# A nanobody against a Bacteroidaceae DUF4738 protein

The site on this DUF4738 domain-containing protein from Bacteroidaceae mixes tyrosines and isoleucines with acidic side chains and lysines, much of it on loops. A binder has to cover the nonpolar patches without stranding the charges between them. All structures and outcomes here are computed rather than measured, so the binding effects may be mistaken.

Target sequence: MSRRYLFAFMLVVGYLLSSCNETKNKINDKNTRDTISVDLSIKPGQVERKHKVIPFDSVNVDSIVGNYHVLYKTQDNGQVVTYPITDGKEKYTECYANGDVVLTINKDGKDILLNRKIQRDDFRAFIPEKEIVKYILSNFSIREVRDNEIAFDISFCIPDTDIYYPFEFIVSDNGSIKINEIIVEESDM

Starting nanobody: EVQLQASGGGLVQAGGSLRLSCAASGRTSSNGPMAWFRQAPGKEREFVTAINWRSGDTSYTDSVKGRFTISRDNAKNTVYLEMNSLKPEDTAVYYCATNTAVASSGYTPEEFYFYWGQGTQVTVSS

Predicted structure:
């Protein structure tokens, strides 16, 4: 393997650990749901098999940042995303549960947002239709506070890969929402 | 929707050179890879080379290192494959492929290329 090829492998592994691999590593086998997945490559007469679903690892955050009180949780939303995998001559399907964000923001005793649901498909303007069905929620976190708004990071990934879409999710004090795609710059390493 | 147009294939004698092009349209930005794959008759499709659109990082399969060079022209949304010292075993249909997401490397597993060109035939005579 060339030096360039080895470098590319290291970057791929590093990204997986920071996004989708952390979600996978926290998954408890006891939380796996039985789900029937349909592989479109299955020919007529073949027996469909149930696949274990890797559960969504939910988090809860209760944080005070400046004059904002931010509560959010990420939770299983009932979607299952499927991935056809070829490992040598073996073919199988991996299944992952997806999640949503539920966000409450209070500033100076006033609710700016109350239990606002944020979901993958809200991002259809940014993630192409052919691709969006293959993404799961990978991160939601507070980015920064500004004078009249608070910004969050939100991203979606293909599990066990370094493939992702990062966004900035901005909530103004009047409750309006703006979404910006983050343009990732890579410098030479 | 992203569309890829591969071109530049043809018939060449062993030891010769060809330049392939893959033009992308339908999306104005991408941080992901553009890759070349090839499929010889009776063989499975195999990875040849990839370049990251933004970083310029490259990867190559071992059998083409030192002979093939991938490059990009971001202004034209086009990736090139310079193939030198061609061998009969390089005979294949060459496909370009991409996705639109961020990726940190020039290599992405084949399953995650969502857009494929129609292919261009390369034939190397002995």
């Amino acid at each position: 393997m060339s030096r360039r090829y080895l470098f590319a492998f290291m970057l791929v592994v590093g990204y997986l650990l920071s996004s989708c691999n952390e979600t996978k590593n926290k998954i408890n086998d006891k939380n796996t749901r039985d789900t029937i997945s349909v592989d479109l490559s299955i020919k007529p007469g073949q027996v469909e098999r149930k696949h274990k679903v890797i559960p969504f690892d939910s988090v809860n955050v209760d944080s005070i940042v400046g004059n904002y009180h931010v509560l959010y949780k990420t939770q299983d939303n009932g979607q299952v995303v499927t991935y056809p995998i070829t490992d040598g001559k073996e073919k199988y399907t991996e299944c992952y549960a997806n999640g949503d964000v539920v966000l409450t923001i209070n500033k100076d005793g006033k609710d700016i947002l109350l239990n606002r649901k944020i979901q993958r498909d809200d991002f259809r303007a940014f993630i192409p239709e052919k691709e969006i069905v293959k993404y799961i929620l990978s991160n939601f976190s507070i980015r920064e506070v500004r004078d009249n708004e608070i910004a969050f990071d939100i991203s979606f990934c293909i599990p066990d890969t370094d493939i992702y879409y990062p966004f900035e999710f901005i909530v103004s004090d009047n409750g309006s929402i703006k979404i910006n795609e983050i343009i990732v710059e890579e410098s030479d390493m | 929707e992203v569309q890829l147009q591969a071109s530049g294939g043809g018939l060449v004698q062993a030891g010769g050179s060809l330049r392939l092009s893959c033009a992308a349209s339908g999306r104005t930005s991408s941080n992901g890879p553009m890759a070349w794959f090839r499929q010889a008759p009776g063989k499975e499709r195999e990875f040849v080379t990839a370049i990251n659109w933004r970083s310029g990082d490259t990867s190559y399969t071992d059998s083409v290192k030192g002979r093939f060079t991938i490059s990009r022209d971001n202004a034209k949304n086009t990736v090139y494959l310079e193939m030198n010292s061609l061998k009969p075993e390089d005979t294949a249909v060459y496909y370009c492929a991409t996705n639109t997401a961020v990726a940190s490397s020039g290599y992405t597993p084949e399953e995650f290329y969502f857009y494929w060109g129609q292919g261009t035939q390369v034939t190397v005579s002995s």

Numbering runs sequentially along each chain and follows no antibody scheme. The starting binder engages mostly through CDR3. Each trial mutates the best design so far, called the incumbent, and is compared with it.

## The CDR3 contact surface and CDR1

In trial 1, F112L in CDR3 renders the binder less potent in predicted binding. The phenylalanine rests against target Y83, I158, T161 and I163, whereas the leucine variant has no reliable pose. A broad ring may span this patch better than a shorter, branched side chain. The starting design remains the incumbent.

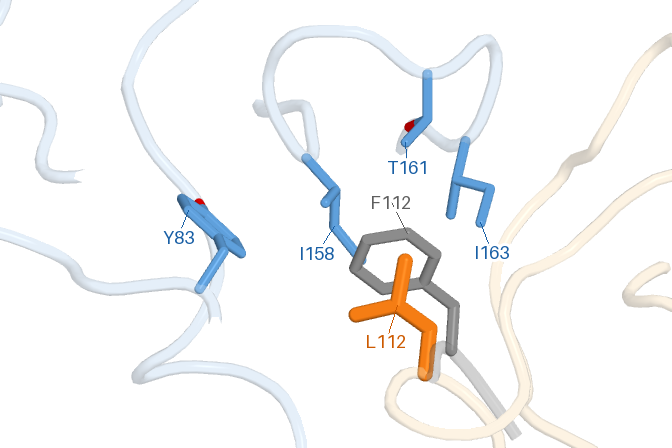
F112L near target Y83, I158, T161 and I163, with the old side chain gray, the new one orange and target residues blue. Here and below, any dashes link polar atoms that lie close in one sampled model; the discussion ignores those that don't recur across predictions.

Trial 2 pairs T100L with A101G in CDR3, and predicted binding is about unchanged. Binder T100 hydrogen bonds to target E131 and Y165 through both side chain and backbone; leucine keeps only the backbone bond to E131 and some packing there. Glycine trades the alanine's packing on target Y135 and Y165 for a backbone bond to Y165. The pose shifts, the individual effects cannot be separated, and neither mutation is kept.

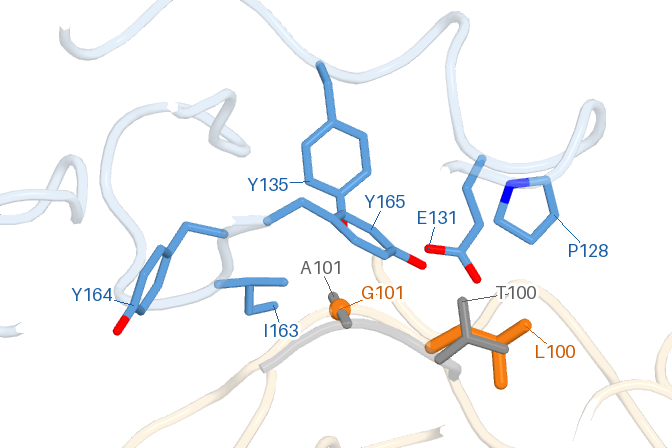
T100L and A101G near target P128, E131, Y135 and Y165.

In trial 3, F114W in CDR3 is predicted to make the binder bind far worse. F114 lies against target E131, K134 and I158, with a backbone hydrogen bond to K130. The tryptophan variant cannot be placed with confidence, perhaps because the larger ring crowds this spot. The phenylalanine stays.

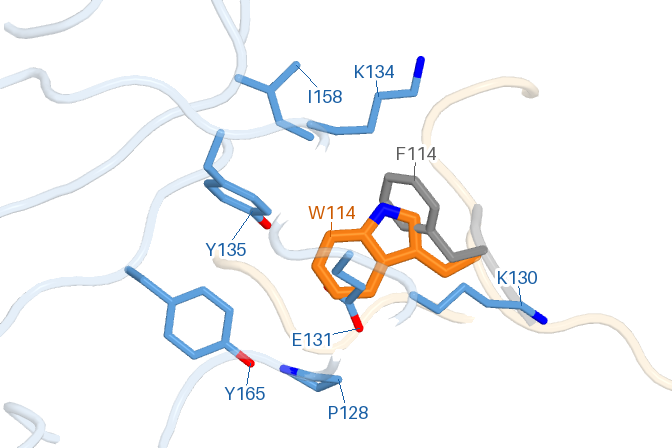
F114W, laid onto the earlier design's pose, near target K130, E131, K134 and I158.

Trial 4, S105N in CDR3, makes no real difference to modelled binding. The serine's backbone already bonds to target D162, and asparagine adds a side-chain hydrogen bond and packing with the same residue as the pose shifts. Either small polar residue seems to suit the aspartate, and the incumbent stands.

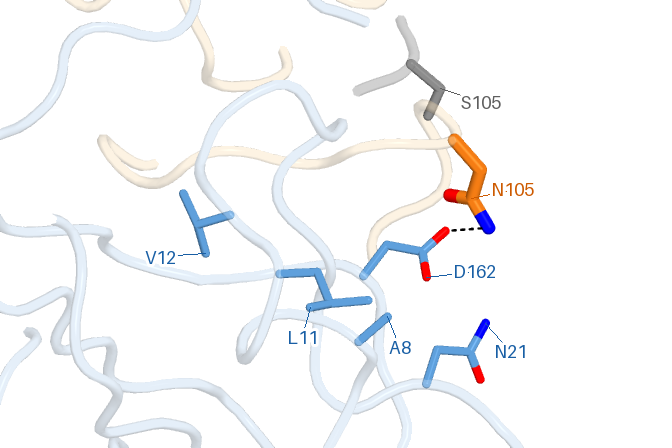
S105N with target D162, A8, L11, V12 and N21.

With N31R in CDR1, trial 5, predicted binding gets better. The asparagine only grazes target V184, while arginine reaches target E181 and forms a salt bridge. That charge pairing plausibly accounts for the gain, although the pose also shifts and binder F114 loses its packing on target I158. The N31R design becomes the incumbent.

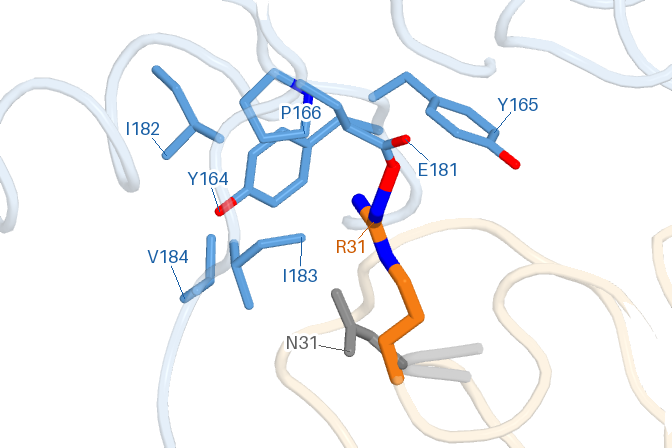
N31R near target Y165, E181 and V184.

## CDR3 along the target's 161–165 stretch

Trial 6, T100E, lowers the binder's predicted potency. Threonine's hydrogen bonds to target E131 and Y165 disappear, and glutamate makes only faint contact with those residues and P128. Placing one carboxylate beside another is probably unfavorable, and new packing of binder A101 on target Y135 does not compensate. T100 is retained.

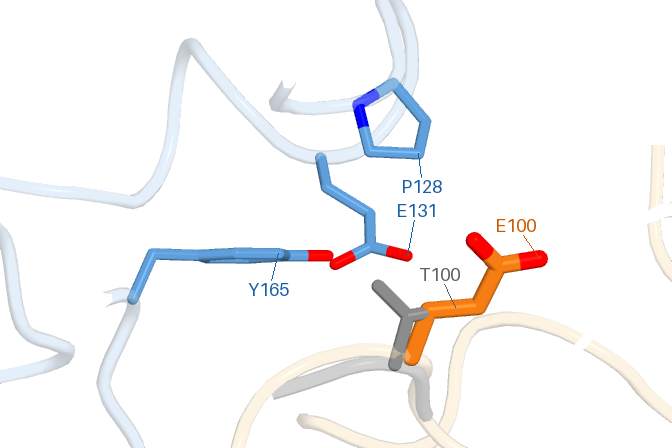
T100E near target P128, E131 and Y165.

After T108A in trial 7, computed binding is essentially the same. The threonine sits against target I163, which alanine hardly reaches, so this contact appears to contribute little. The mutation is not carried forward.

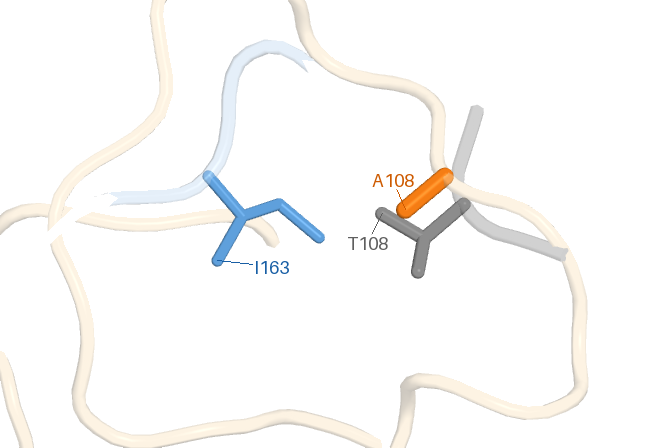
T108A beside target I163.

In trial 8, S104V and S105A together make the binder bind worse in the model. Both serines hydrogen bond to target D162 through backbone and hydroxyl. Valine instead packs against D162 and target M189, and alanine scarcely meets D162. Stripping the aspartate of these polar partners is a likely cost, though neither mutation can be blamed individually. Both are dropped.

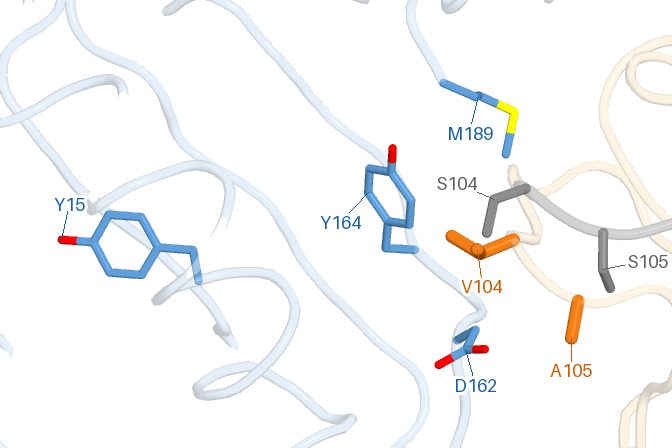
S104V and S105A near target Y15, D162, Y164 and M189.

Trial 9, A101G alone, makes predicted binding stronger. Alanine packs on target Y165, while glycine only brushes E131, Y135, I163, Y164 and Y165. Binder F114 regains target I158, and binder F112 loses I163. The contacts offer no clear explanation, but removing the methyl may let the loop settle more comfortably. This design is the new incumbent, which hints that T100L offset a benefit in trial 2, albeit in a different background.

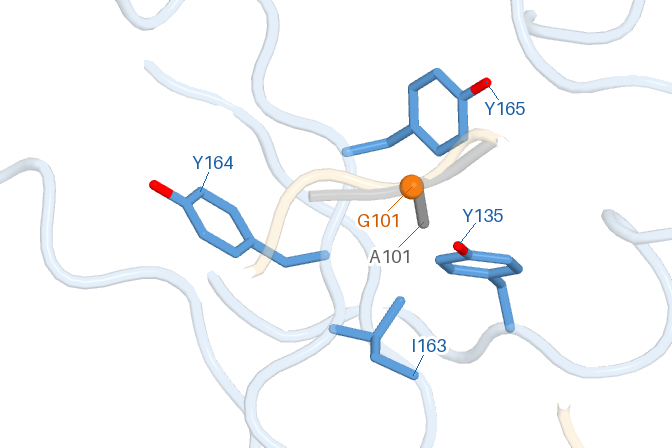
A101G among target Y135, I163, Y164 and Y165.

## CDR2 and the length of CDR3

When R54L in CDR2 is combined with S104R in trial 10, modelled binding improves. Leucine keeps the arginine's packing on target V184, E185 and E186 and adds M189. At binder position 104, arginine gives up the serine's side-chain bond to target D162 but retains the backbone bond, hydrogen bonds to Y15, and lies against Y15 and M189. Wider coverage around the methionine may explain the gain, but neither mutation is tested alone. Both enter the incumbent.

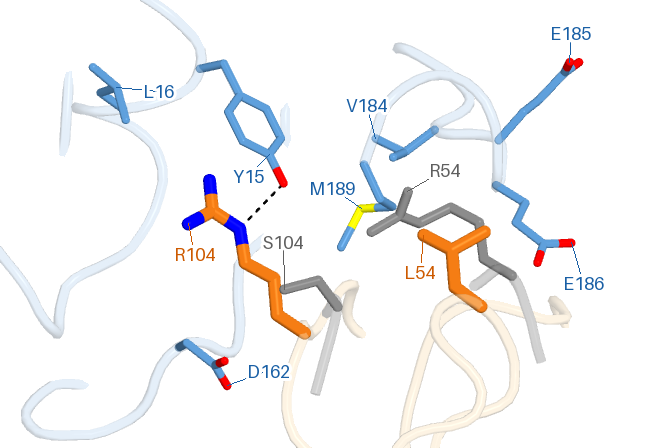
R54L and S104R near target Y15, D162, V184, E185, E186 and M189.

In trial 11, G101L renders the binder far less potent by prediction. Glycine's light contacts around target Y135 and I163 to Y165 give way to a model with no dependable pose. There is probably too little room for leucine, and the glycine stays.

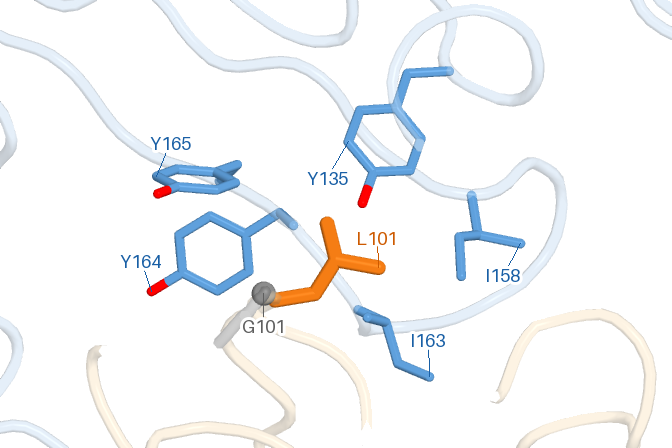
G101L among target Y135, I158, I163, Y164 and Y165.

Trial 12 returns to F114W on the present incumbent, and predicted binding is reduced. Tryptophan keeps the phenylalanine's packing on target K130, E131, K134 and I158 and adds a hydrogen bond to the K130 backbone. Elsewhere, binder R104 gains packing on target D162, while binder A103 loses I163. The contacts do not readily explain the decline, though the bulkier ring may strain the fit. It is again discarded.

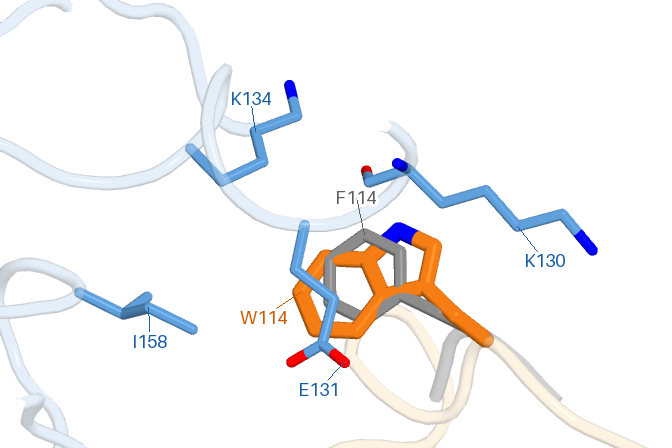
F114W near target K130, E131, K134 and I158.

In trial 13, P109D in CDR3 leaves the binder predicted to bind about as before. Proline has no consistent target contact, and aspartate only skims target P84 and I85. Binder Y107 gains packing on target T161 and hydrogen bonds to D162, with no evident net benefit. The incumbent is unchanged.

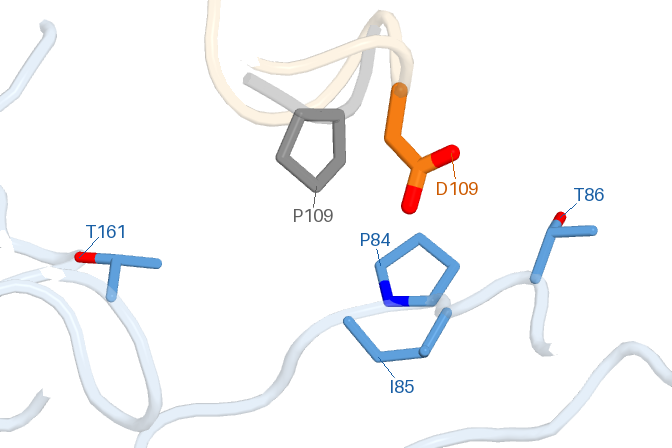
P109D near target P84, I85, T86 and T161.

## The surface around target E131 and Y165

Trial 14, R27V in CDR1 with G101F, makes computed binding weaker. Valine loses the arginine's hydrogen bond to the backbone of target F126, and phenylalanine packs on target I163 and Y165, which glycine only brushes. The pose shifts: binder T100 loses its bonds to target E131, and framework E1 loses its salt bridge to target K130. New contacts, including binder N99 with target E131 and binder V102 with target P166, apparently fall short of replacing them. Neither mutation is kept.

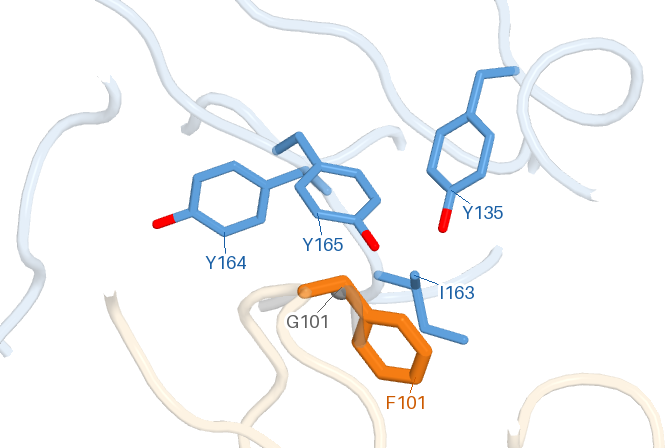
G101F near target Y135, I163, Y164 and Y165.

With F114H in trial 15, predicted binding gets far worse. Histidine still meets target E131 and K134 but loses K130 and I158, and binder T100 loses its backbone bond to target Y165. A smaller, more polar ring seems poorly suited to a surface formed by isoleucine and the carbon stems of charged residues. F114 remains.

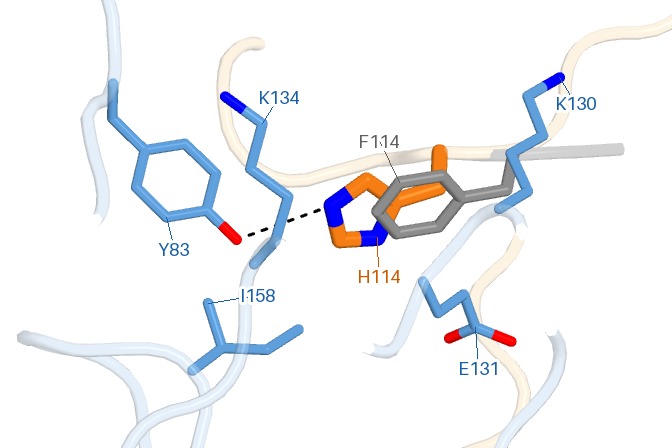
F114H near target Y83, K130, E131, K134 and I158.

Trial 16, G101M, sharply lowers the binder's predicted potency. Unlike glycine, methionine packs widely, on target Y135, I158, I163, Y164 and Y165. However, binder T100 loses its backbone bonds to target E131 and Y165, and binder L54 loses target E186. Despite gains at binder R27 and F114, filling this space appears to unseat the neighboring backbone. The mutation is set aside.

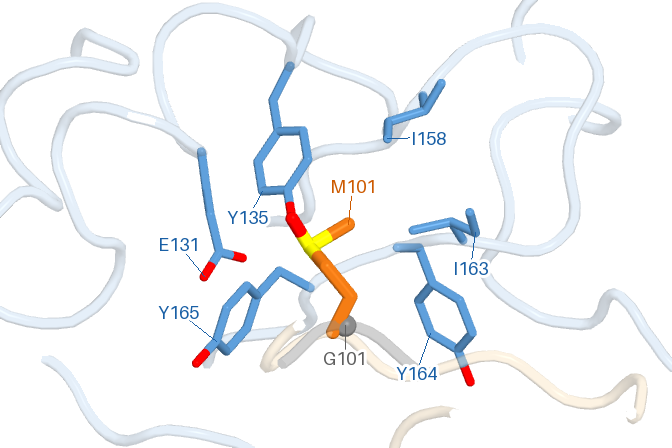
G101M among target E131, Y135, I158, I163, Y164 and Y165.

After G101F alone in trial 17, modelled binding is reduced. The ring again packs on target I163 and Y165, and the binder's T100 bonds to target E131 and E1 bridge to target K130 again vanish, while binder R31, N99 and V102 gain contacts. G101F is thus enough to cause a decline without R27V. It costs less than leucine or methionine, so shape probably matters as well as size. Glycine is retained.

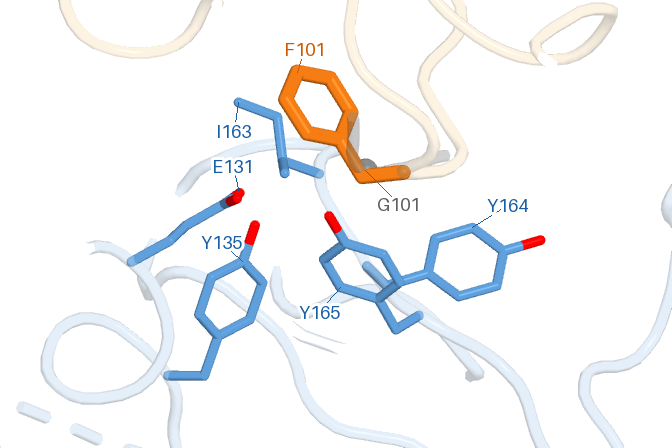
G101F near target E131, Y135, I163, Y164 and Y165.

In trial 18, F114L is predicted to make the binder bind worse. Like histidine, leucine keeps target E131 and K134 but loses K130 and I158. The pose shifts, bringing binder P33 and N99 onto target I163 while breaking the E1 salt bridge, the L54 contact with target E186 and the T100 backbone bond to target Y165. Nonpolar character alone seems insufficient here, and the incumbent stands.

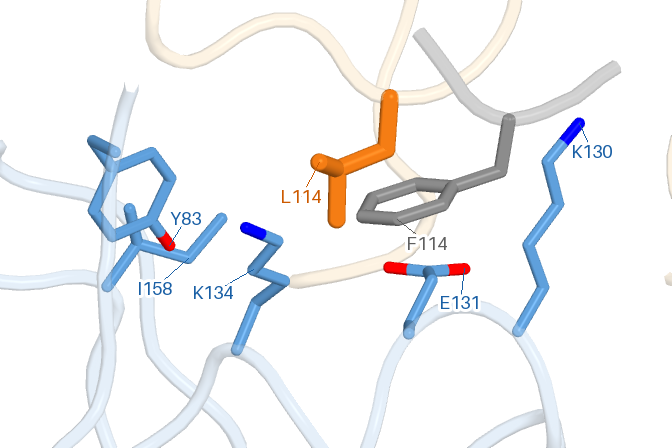
F114L near target Y83, K130, E131, K134 and I158.

## The whole interface

The best design is the one from trial 10, carrying N31R, R54L, A101G and S104R. Its predicted binding is far better than that of the starting nanobody, and its interface is modelled with confidence.

Final nanobody: EVQLQASGGGLVQAGGSLRLSCAASGRTSSRGPMAWFRQAPGKEREFVTAINWLSGDTSYTDSVKGRFTISRDNAKNTVYLEMNSLKPEDTAVYYCATNTGVARSGYTPEEFYFYWGQGTQVTVSS

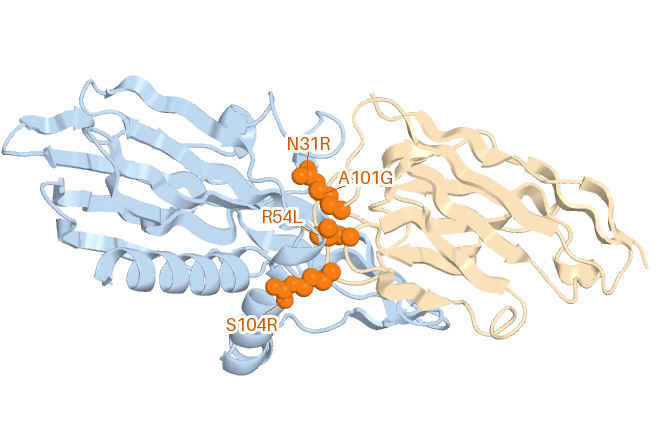
The final complex, with the target pale blue, the binder pale orange and side chains that differ from the start as orange spheres.

The predictions favor a CDR3 that lies close against the target. Binder T100 supplies a small hydroxyl side chain for target E131 and Y165, glycine suits position 101, and V102 pairs backbone to backbone with target Y164, though position 102 is never varied. Phenylalanine is preferred at binder 112, over target Y83, I158 and T161, and at binder 114, over target K130, E131, K134 and I158.

Around this core, the models favor arginine at binder 31 to meet target E181 and Y165, and polar partners for target D162, with serine or asparagine acceptable at binder 105. Leucine at binder 54 and arginine at 104 are favored as a pair around target M189. Binder positions 108 and 109 tolerate the substitutions tried.

The changes to avoid, on these predictions, are an acid at binder 100, a bulky side chain at 101, nonpolar residues at both 104 and 105, leucine at 112, and tryptophan, histidine or leucine at 114. Extra packing is not favored when it displaces the hydrogen bonds to target E131 and Y165.